# Shaping a nanobody against a cupin domain

A glycine, with no side chain to shield its backbone, lies at the heart of this site on a cupin domain-containing protein from Chloroflexota. Around it are strands and loops offering both polar and hydrophobic groups.

Target: MLLRKLRQDMAFGGVAMFICHYTEVPAEKIEGISGVTVRWLIGKKEGAPNFSFRIFEMEPGAVIPLHNHDWEHEVFVLAGQGTVKVADEEALVKEGDFIFIPPGVEHQFINGGDEVFRFICIIPLKGDTRP

Starting nanobody: QVQLVESGGGLVQAGGSLRLSCAASRSDFTILYFGWYRQAPGKQRELVADILISGSTYYADSVKGRFTIARDNAKNTAYLQMNSLKPEDTAVYYCNAIVRRGGATELWGQGTQVTVSS

This is the structural model for those sequences.
Amino acid sequence: MLLRKLRQDMAFGGVAMFICHYTEVPAEKIEGISGVTVRWLIGKKEGAPNFSFRIFEMEPGAVIPLHNHDWEHEVFVLAGQGTVKVADEEALVKEGDFIFIPPGVEHQFINGGDEVFRFICIIPLKGDTRP
Amino acid sequence: QVQLVESGGGLVQAGGSLRLSCAASRSDFTILYFGWYRQAPGKQRELVADILISGSTYYADSVKGRFTIARDNAKNTAYLQMNSLKPEDTAVYYCNAIVRRGGATELWGQGTQVTVSS
Repeated sequence: MLLRKLRQDMAFGGVAMFICHYTEVPAEKIEGISGVTVRWLIGKKEGAPNFSFRIFEMEPGAVIPLHNHDWEHEVFVLAGQGTVKVADEEALVKEGDFIFIPPGVEHQFINGGDEVFRFICIIPLKGDTRP
Repeated sequence: QVQLVESGGGLVQAGGSLRLSCAASRSDFTILYFGWYRQAPGKQRELVADILISGSTYYADSVKGRFTIARDNAKNTAYLQMNSLKPEDTAVYYCNAIVRRGGATELWGQGTQVTVSS
């Protein structure tokens, strides 16, 4: 994978702009969840101070299990369609839809379609529990 | 309505084998996902193995090399072949499926007991 970036040695550790097509960032499998990958585009490793910017891809039939946590999700659907469950509400979402999931609210994603379900997911850095 | 029926559980000696089956009650639906979960007394339900319509599979580390999941799409049935069974595999095994019916519907079976004696 190649990242196009402008970087200089900086006395105070500045971060240069970089540009990369999301497909050049490796898709990572999620332990215990079949048919789901995540690409960590911008976050801690890239020097972003506030948010983690990720792309999820779900194969047909894949499930991100029902869960909750103390941070929010901001979601934008890039391709395909999926079923989103938030608290007791359930909705079919498709390309171009956006979704807000409040902190502490149970949620689940299911791809009941026959194409990949791809979406952007933004979380605060406190939700990024990677070492 | 589509129902999942598990079968093939029972009592087996350590080192033995069992084959679980999970059959959907109808063949006119697409089953996108089959999963086998298990729950031992006093423990949380855990994913054992699953298989997507693509043929992609996952196995928990505790069963890799011993268990094999397969599906027969013509019969809307999944199988879990369990070899080299250990007492710690003792649990109720549940079938899980994602069925396409316009949207997606998650289904669970009633469970089948597997008991492995030492």

Nobody has measured binding here; every structure and outcome is computed. Numbering runs sequentially along each chain. Each candidate alters the reference, the best nanobody so far, and is compared with it.

## Asp50→Gln/Ala104→Met

Q: In CDR2, Asp50 hydrogen-bonds to target Ser34; in CDR3, Ala104 rests against target Ile110. Does this pair improve binding, or is it a liability?

A: It is a large predicted liability. No reliable pose emerges, and either replacement could be responsible.

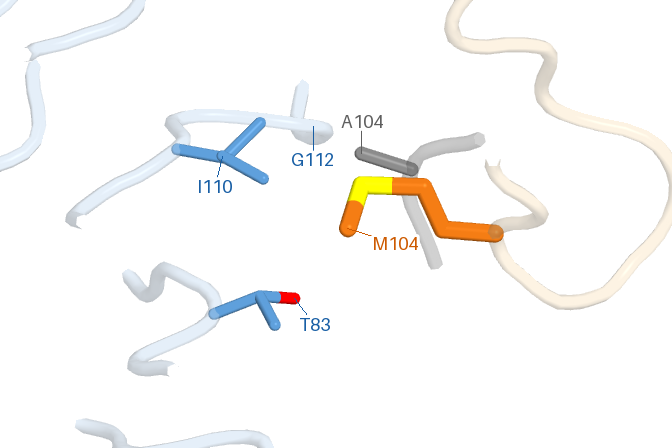
Ala104→Met near Thr83, Ile110 and Gly112, with old side chains gray, new ones orange and target residues blue. Only one of the repeated predictions is pictured each time, with dashes for its possible hydrogen bonds; the text follows the consensus of the predictions, so the two can differ.

## Ser56→Arg/Glu106→Leu

Q: Ser56 (CDR2) grazes target Glu59, and Glu106 (CDR3) grazes target Gln108. True or false: this candidate binds less tightly.

A: True, as modelled. Its placement is uncertain, so we cannot assume that arginine pairs with the nearby glutamate.

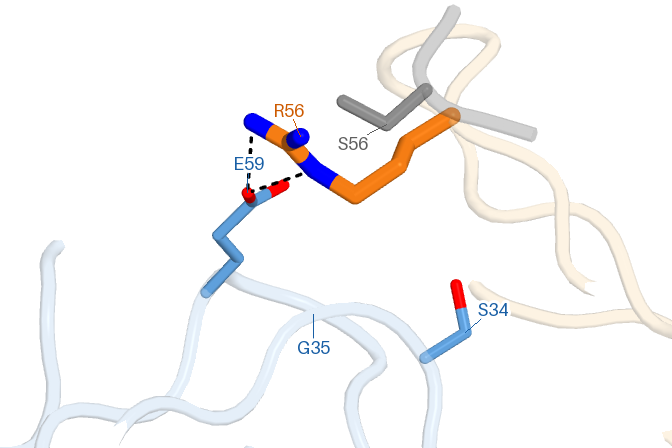
Ser56→Arg with target Ser34, Gly35 and Glu59.

## Ile53→Lys

Q: Ile53 in CDR2 only brushes target Pro60. Briefly, what does lysine do to binding?

A: It impairs predicted binding and leaves the pose unresolved. So faint a contact does not explain the loss.

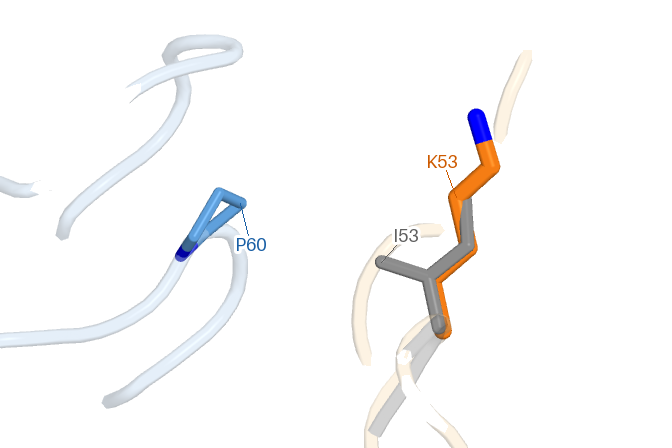
Ile53→Lys beside target Pro60.

## Leu52→Asp/Glu106→Gly

Q: Leu52 in CDR2 lies against target Ser34, Glu59 and Gly61, while Glu106 skims target Gln108. Do these replacements destabilize the association?

A: Yes, the computed association weakens, with no dependable pose. Aspartate might repel Glu59, though the glycine could also matter.

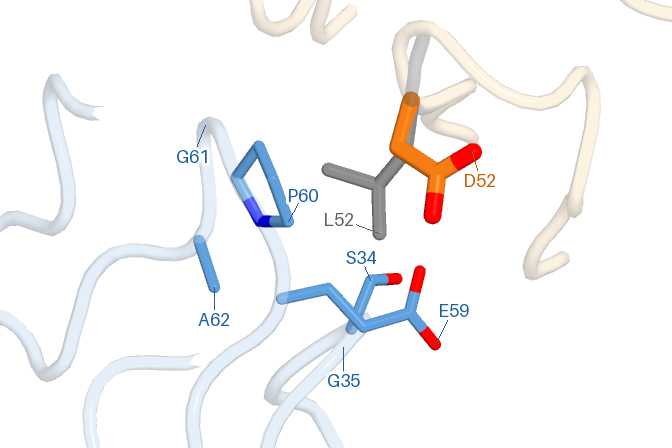
Leu52→Asp laid onto the reference pose, near target Ser34, Glu59 and Gly61.

## Ile53→Leu/Ser54→Arg

Q: Ile53 grazes target Pro60, and neighboring Ser54 hydrogen-bonds to target Glu59. Should we worry about replacing both?

A: Yes, binding is predicted to worsen greatly. The pose is uncertain; perhaps arginine is too long to substitute for the hydroxyl, but its effect is not isolated.

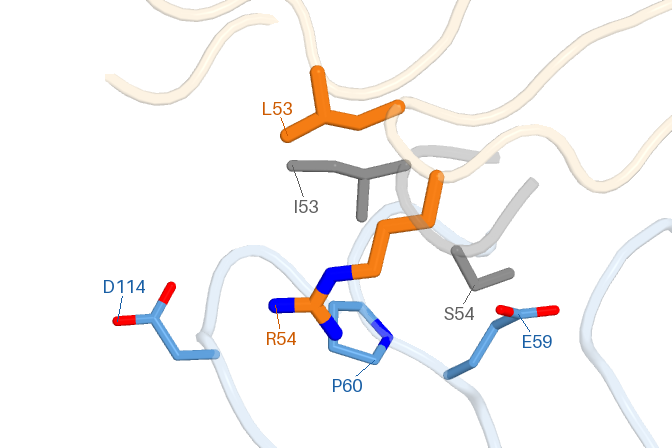
Ile53→Leu/Ser54→Arg with target Glu59, Pro60 and Asp114.

## Leu32→Gly/Asp50→Gly

Q: Leu32 in CDR1 covers target Pro60, Gly61 and Gly112, and Asp50 bonds to target Ser34. Gain, loss or no change?

A: A large predicted loss, without a trustworthy pose. Removing both side chains probably sacrifices packing and a hydrogen bond together.

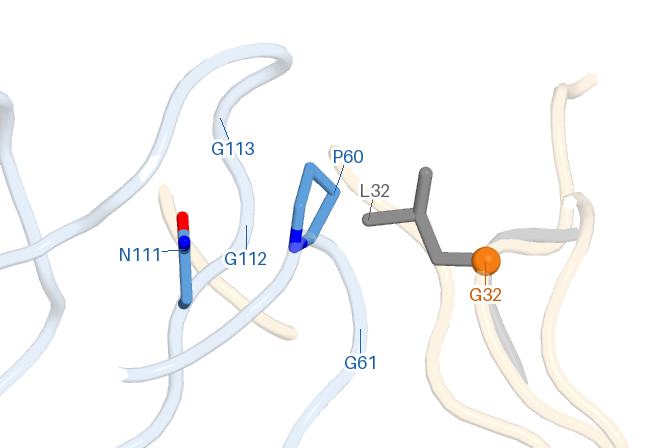
Leu32→Gly laid onto the reference pose, near target Pro60, Gly61 and Gly112.

## Tyr33→Trp/Ile53→Phe

Q: Tyr33 in CDR1 rests on target Gly61, and Ile53 brushes target Pro60. Are larger rings an improvement or a liability?

A: Together they are a severe predicted liability. With no settled pose, we cannot tell which is at fault.

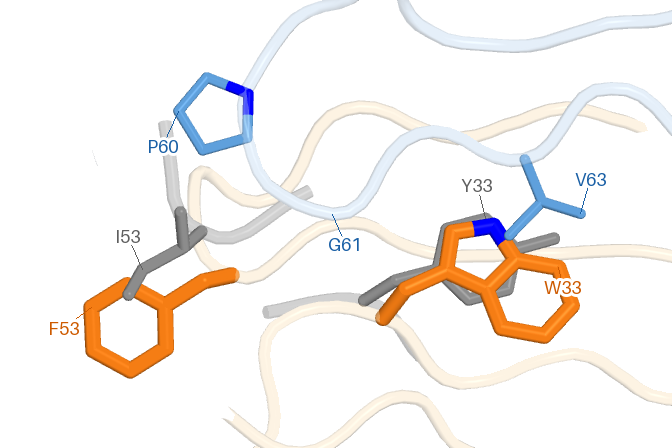
Tyr33→Trp/Ile53→Phe with target Pro60, Gly61 and Val63.

## Leu52→Tyr/Arg100→Lys

Q: Leu52 contacts target Ser34, Glu59 and Gly61; Arg100 in CDR3 hydrogen-bonds to the target's Gly113 backbone. True or false: this pair loosens binding.

A: True, by prediction, and the pose is unclear. Tyrosine may crowd its neighbors, or lysine may miss arginine's bond.

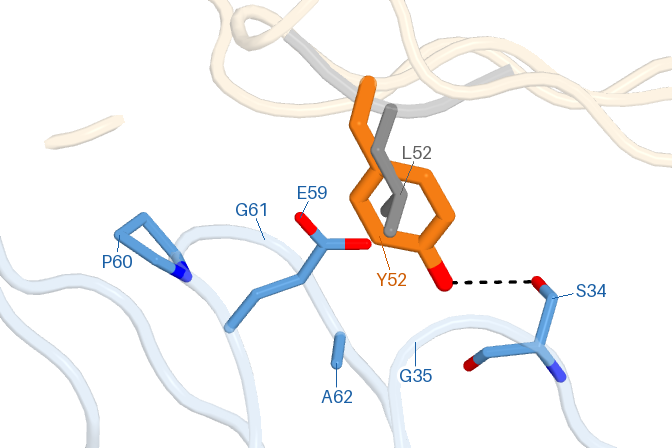
Leu52→Tyr near target Ser34, Glu59 and Gly61.

## Tyr33→Trp/Tyr58→Ser

Q: Tyr33 sits on target Gly61, and Tyr58 in CDR2 on target Gly32. In brief, what happens to binding?

A: Little changes in the prediction, so the reference stays. Trp33 additionally reaches target Val63, Ser58 hydrogen-bonds to target Ser34, and framework Leu47 meets target Pro65. However, Leu52 and Ser54 lose target Glu59, which may cancel those gains. Tryptophan's tolerance here casts suspicion on the earlier Ile53→Phe.

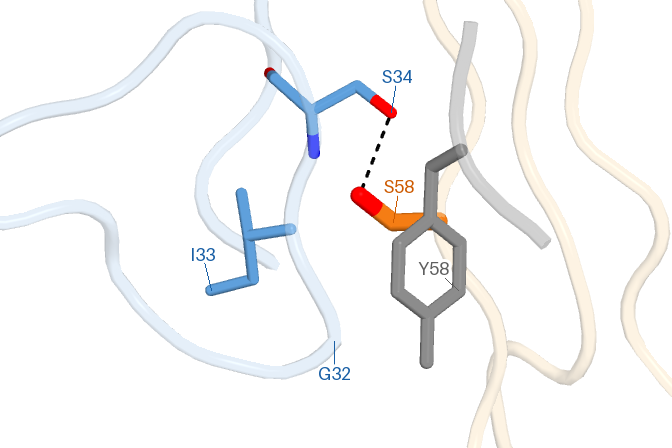
Tyr58→Ser with target Gly32, Ile33 and Ser34.

## Tyr58→Lys

Q: Tyr58 leans on target Gly32. Does lysine make the association less stable?

A: Yes, in the model, which finds no firm pose. A flexible, charged chain may suit this loop less well than a ring or a small polar group.

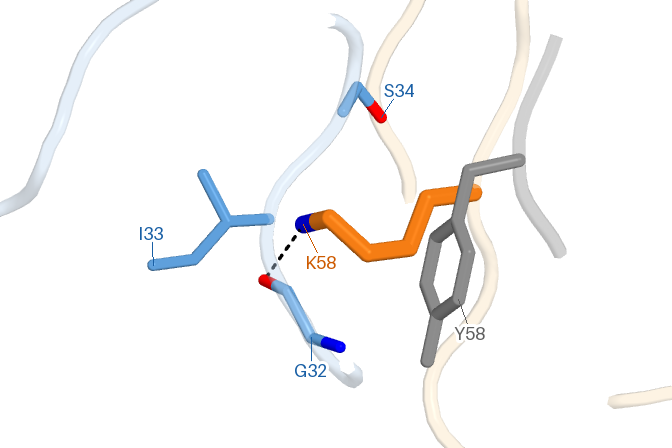
Tyr58→Lys with target Gly32, Ile33 and Ser34.

## Tyr58→Pro/Ile98→Gly

Q: Tyr58 touches target Gly32, while Ile98 in CDR3 packs against target Val63 and Ile110. Is there cause for worry?

A: Yes, predicted binding falls steeply and the pose is undetermined. Proline may distort the backbone, and glycine removes a hydrophobic side chain; either could suffice.

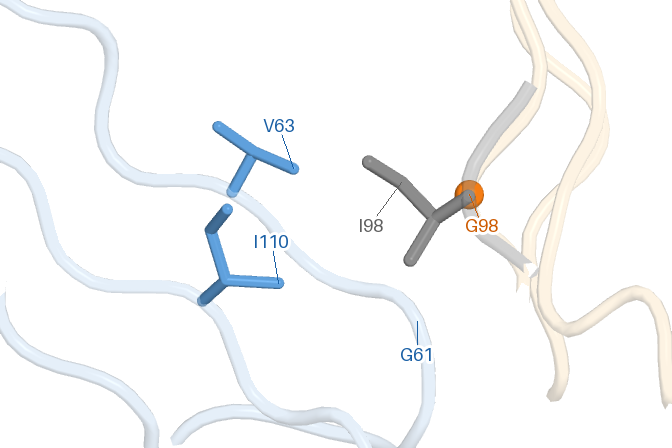
Ile98→Gly laid onto the reference pose, with target Gly61, Val63 and Ile110.

## Val99→Ala/Gly103→His

Q: In CDR3, Val99 has no persistent target contact and Gly103 skims target Gly112. Gain, loss or no change?

A: A predicted gain, and this becomes the reference. Neither new residue steadily touches the target, although binder Ala104 shifts from target Ile110 to Gly112. The loop may settle differently, but the contacts leave the gain unexplained.

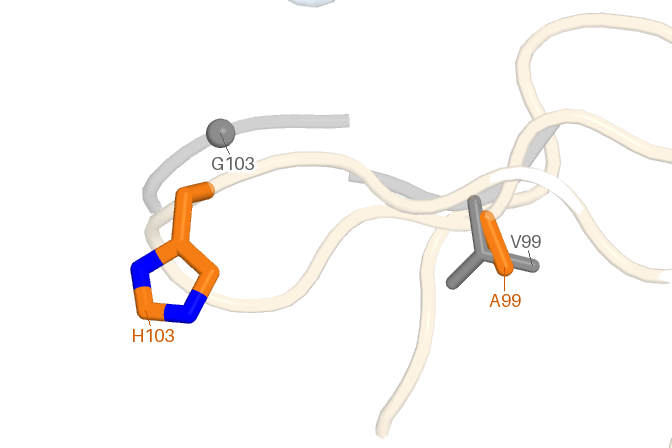
Val99→Ala/Gly103→His, with no target residue close enough to draw.

## Asp50→Ser

Q: Asp50 hydrogen-bonds to target Ser34. Does serine improve binding, or is it a liability?

A: It is a large predicted liability, with no convincing pose. Glutamine and glycine also appeared in much poorer candidates, suggesting that aspartate's particular length and carboxylate matter.

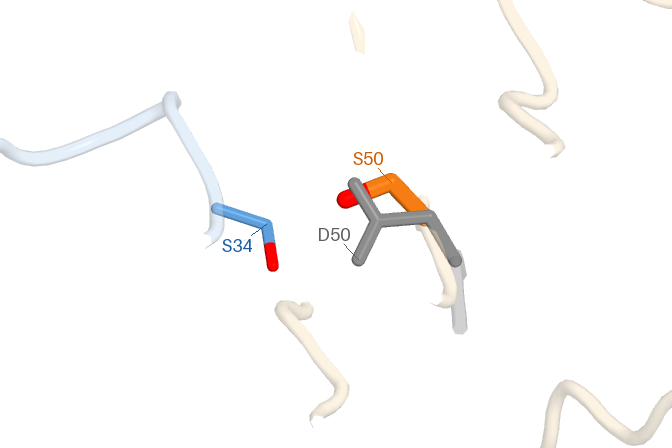
Asp50→Ser beside target Ser34.

## Tyr33→Arg

Q: Tyr33 rests on target Gly61. True or false: arginine binds less tightly.

A: False; predicted binding is far tighter, and we have a new reference. Arg33 spans target Gly61 and Val63. Binder Ser56 gains a hydrogen bond to target Glu59, while Arg100 trades its bond to target Gly113 for packing. Arginine's reach probably helps, though tryptophan also reached Val63 in a neutral pair, so flexibility or charge may contribute.

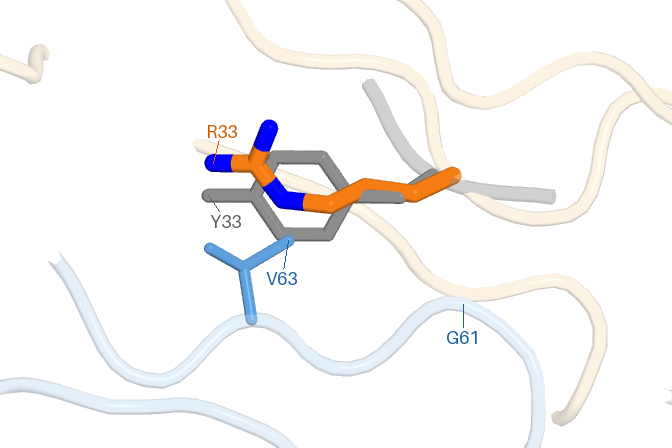
Tyr33→Arg with target Gly61 and Val63.

## Tyr58→Asn/Ala104→Met

Q: Tyr58 lies against target Gly32, and Ala104 now against target Gly112. Briefly, what is the effect on binding?

A: The pair improves predicted binding and is carried forward. Asn58 hydrogen-bonds to the target's Gly32 backbone and, through its own backbone, to target Ser34. Met104 spreads across target Thr83, Ile110 and Gly112. Both the polar fit and the broader packing could help. Methionine's presence here suggests that Asp50→Gln drove the first candidate's loss.

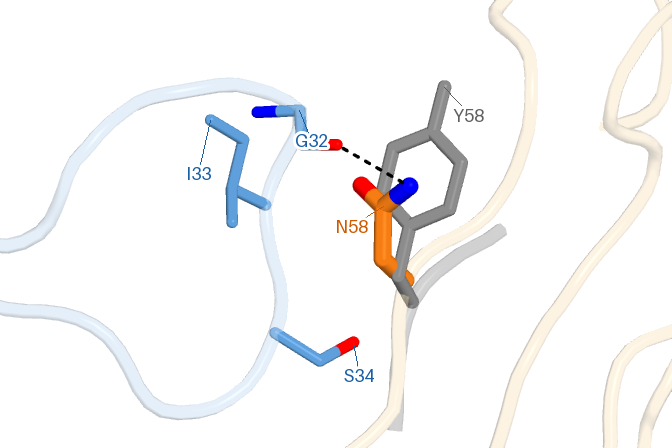
Tyr58→Asn with target Gly32, Ile33 and Ser34.

## Leu32→Ile

Q: Leu32 covers target Pro60, Gly61 and Gly112. Does its isomer destabilize the association?

A: Yes, computed stability drops. Ile32 keeps both glycines but loses Pro60, and binder Ile98 loses target Val63 and Ile110. Branching nearer the backbone probably disturbs the fit.

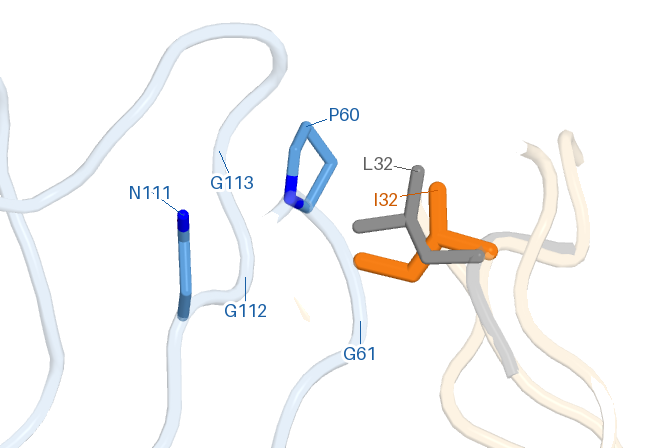
Leu32→Ile near target Pro60, Gly61 and Gly112.

## Arg33→Asn/Ser56→Gly

Q: Arg33 spans target Gly61 and Val63, and Ser56 bonds to target Glu59. Should these replacements worry us?

A: Yes, binding is expected to worsen greatly. Asn33 hydrogen-bonds to Gly61's backbone but misses Val63, and Gly56 merely grazes target Ser34. Binder Leu52 and Asn58 also lose some packing. Either shortened side chain might be responsible.

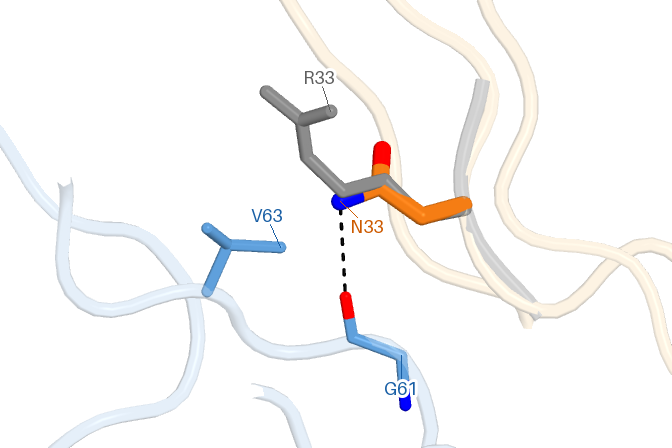
Arg33→Asn with target Gly61 and Val63.

## Arg33→Asn

Q: Arg33 again starts on target Gly61 and Val63, and Ser56 is kept. Gain, loss or no change?

A: A large predicted loss, so asparagine alone suffices. It bonds to Gly61's backbone but misses Val63. Binder Leu52 loses target Gly61, Ile98 loses target Ile110, and Glu106 loses its salt bridge to target Lys85. The new hydrogen bond apparently cannot compensate for the lost reach.

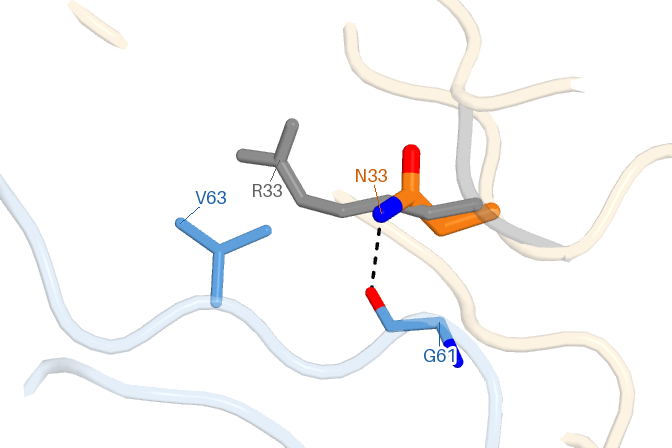
Arg33→Asn alone, with target Gly61 and Val63.

## What this target wants

The best design carries Tyr33→Arg/Tyr58→Asn/Val99→Ala/Gly103→His/Ala104→Met. It has a confidently modelled interface and is predicted to bind far better than the starting nanobody.

Final nanobody: QVQLVESGGGLVQAGGSLRLSCAASRSDFTILRFGWYRQAPGKQRELVADILISGSTNYADSVKGRFTIARDNAKNTAYLQMNSLKPEDTAVYYCNAIARRGHMTELWGQGTQVTVSS

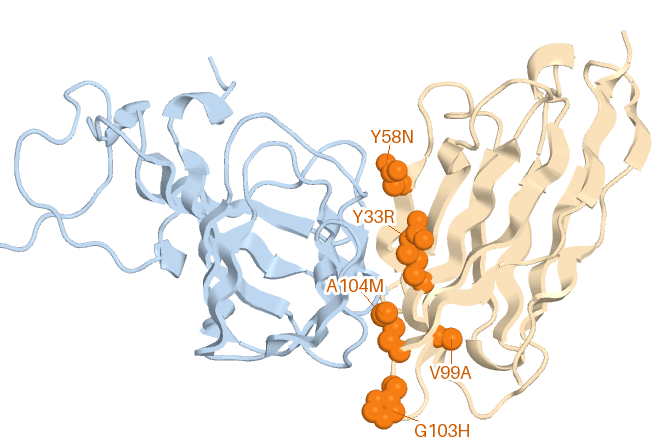
The final complex, with the target pale blue, the binder pale orange and the changed side chains as orange spheres.

In CDR1, the predictions favor leucine at position 32, over target Pro60, Gly61 and Gly112, and a long arginine at 33, reaching target Val63. In CDR2, they favor Asp50 bonded to target Ser34, with Leu52 packed alongside. The small hydroxyls of Ser54 and Ser56 serve target Glu59, and the compact amide of Asn58 meets the target's Gly32 backbone.

In CDR3, the favored design places hydrophobic Ile98 and Met104 around target Ile110. Arg100 bonds to the target's Gly112 backbone, and Glu106 pairs with target Lys85. Ala99 and His103 seem to act indirectly. Many of these preferences rest on paired replacements and remain tentative.

The clearest things to avoid, according to single-replacement predictions, are serine at binder position 50, asparagine at 33, isoleucine at 32, and lysine at 53 or 58.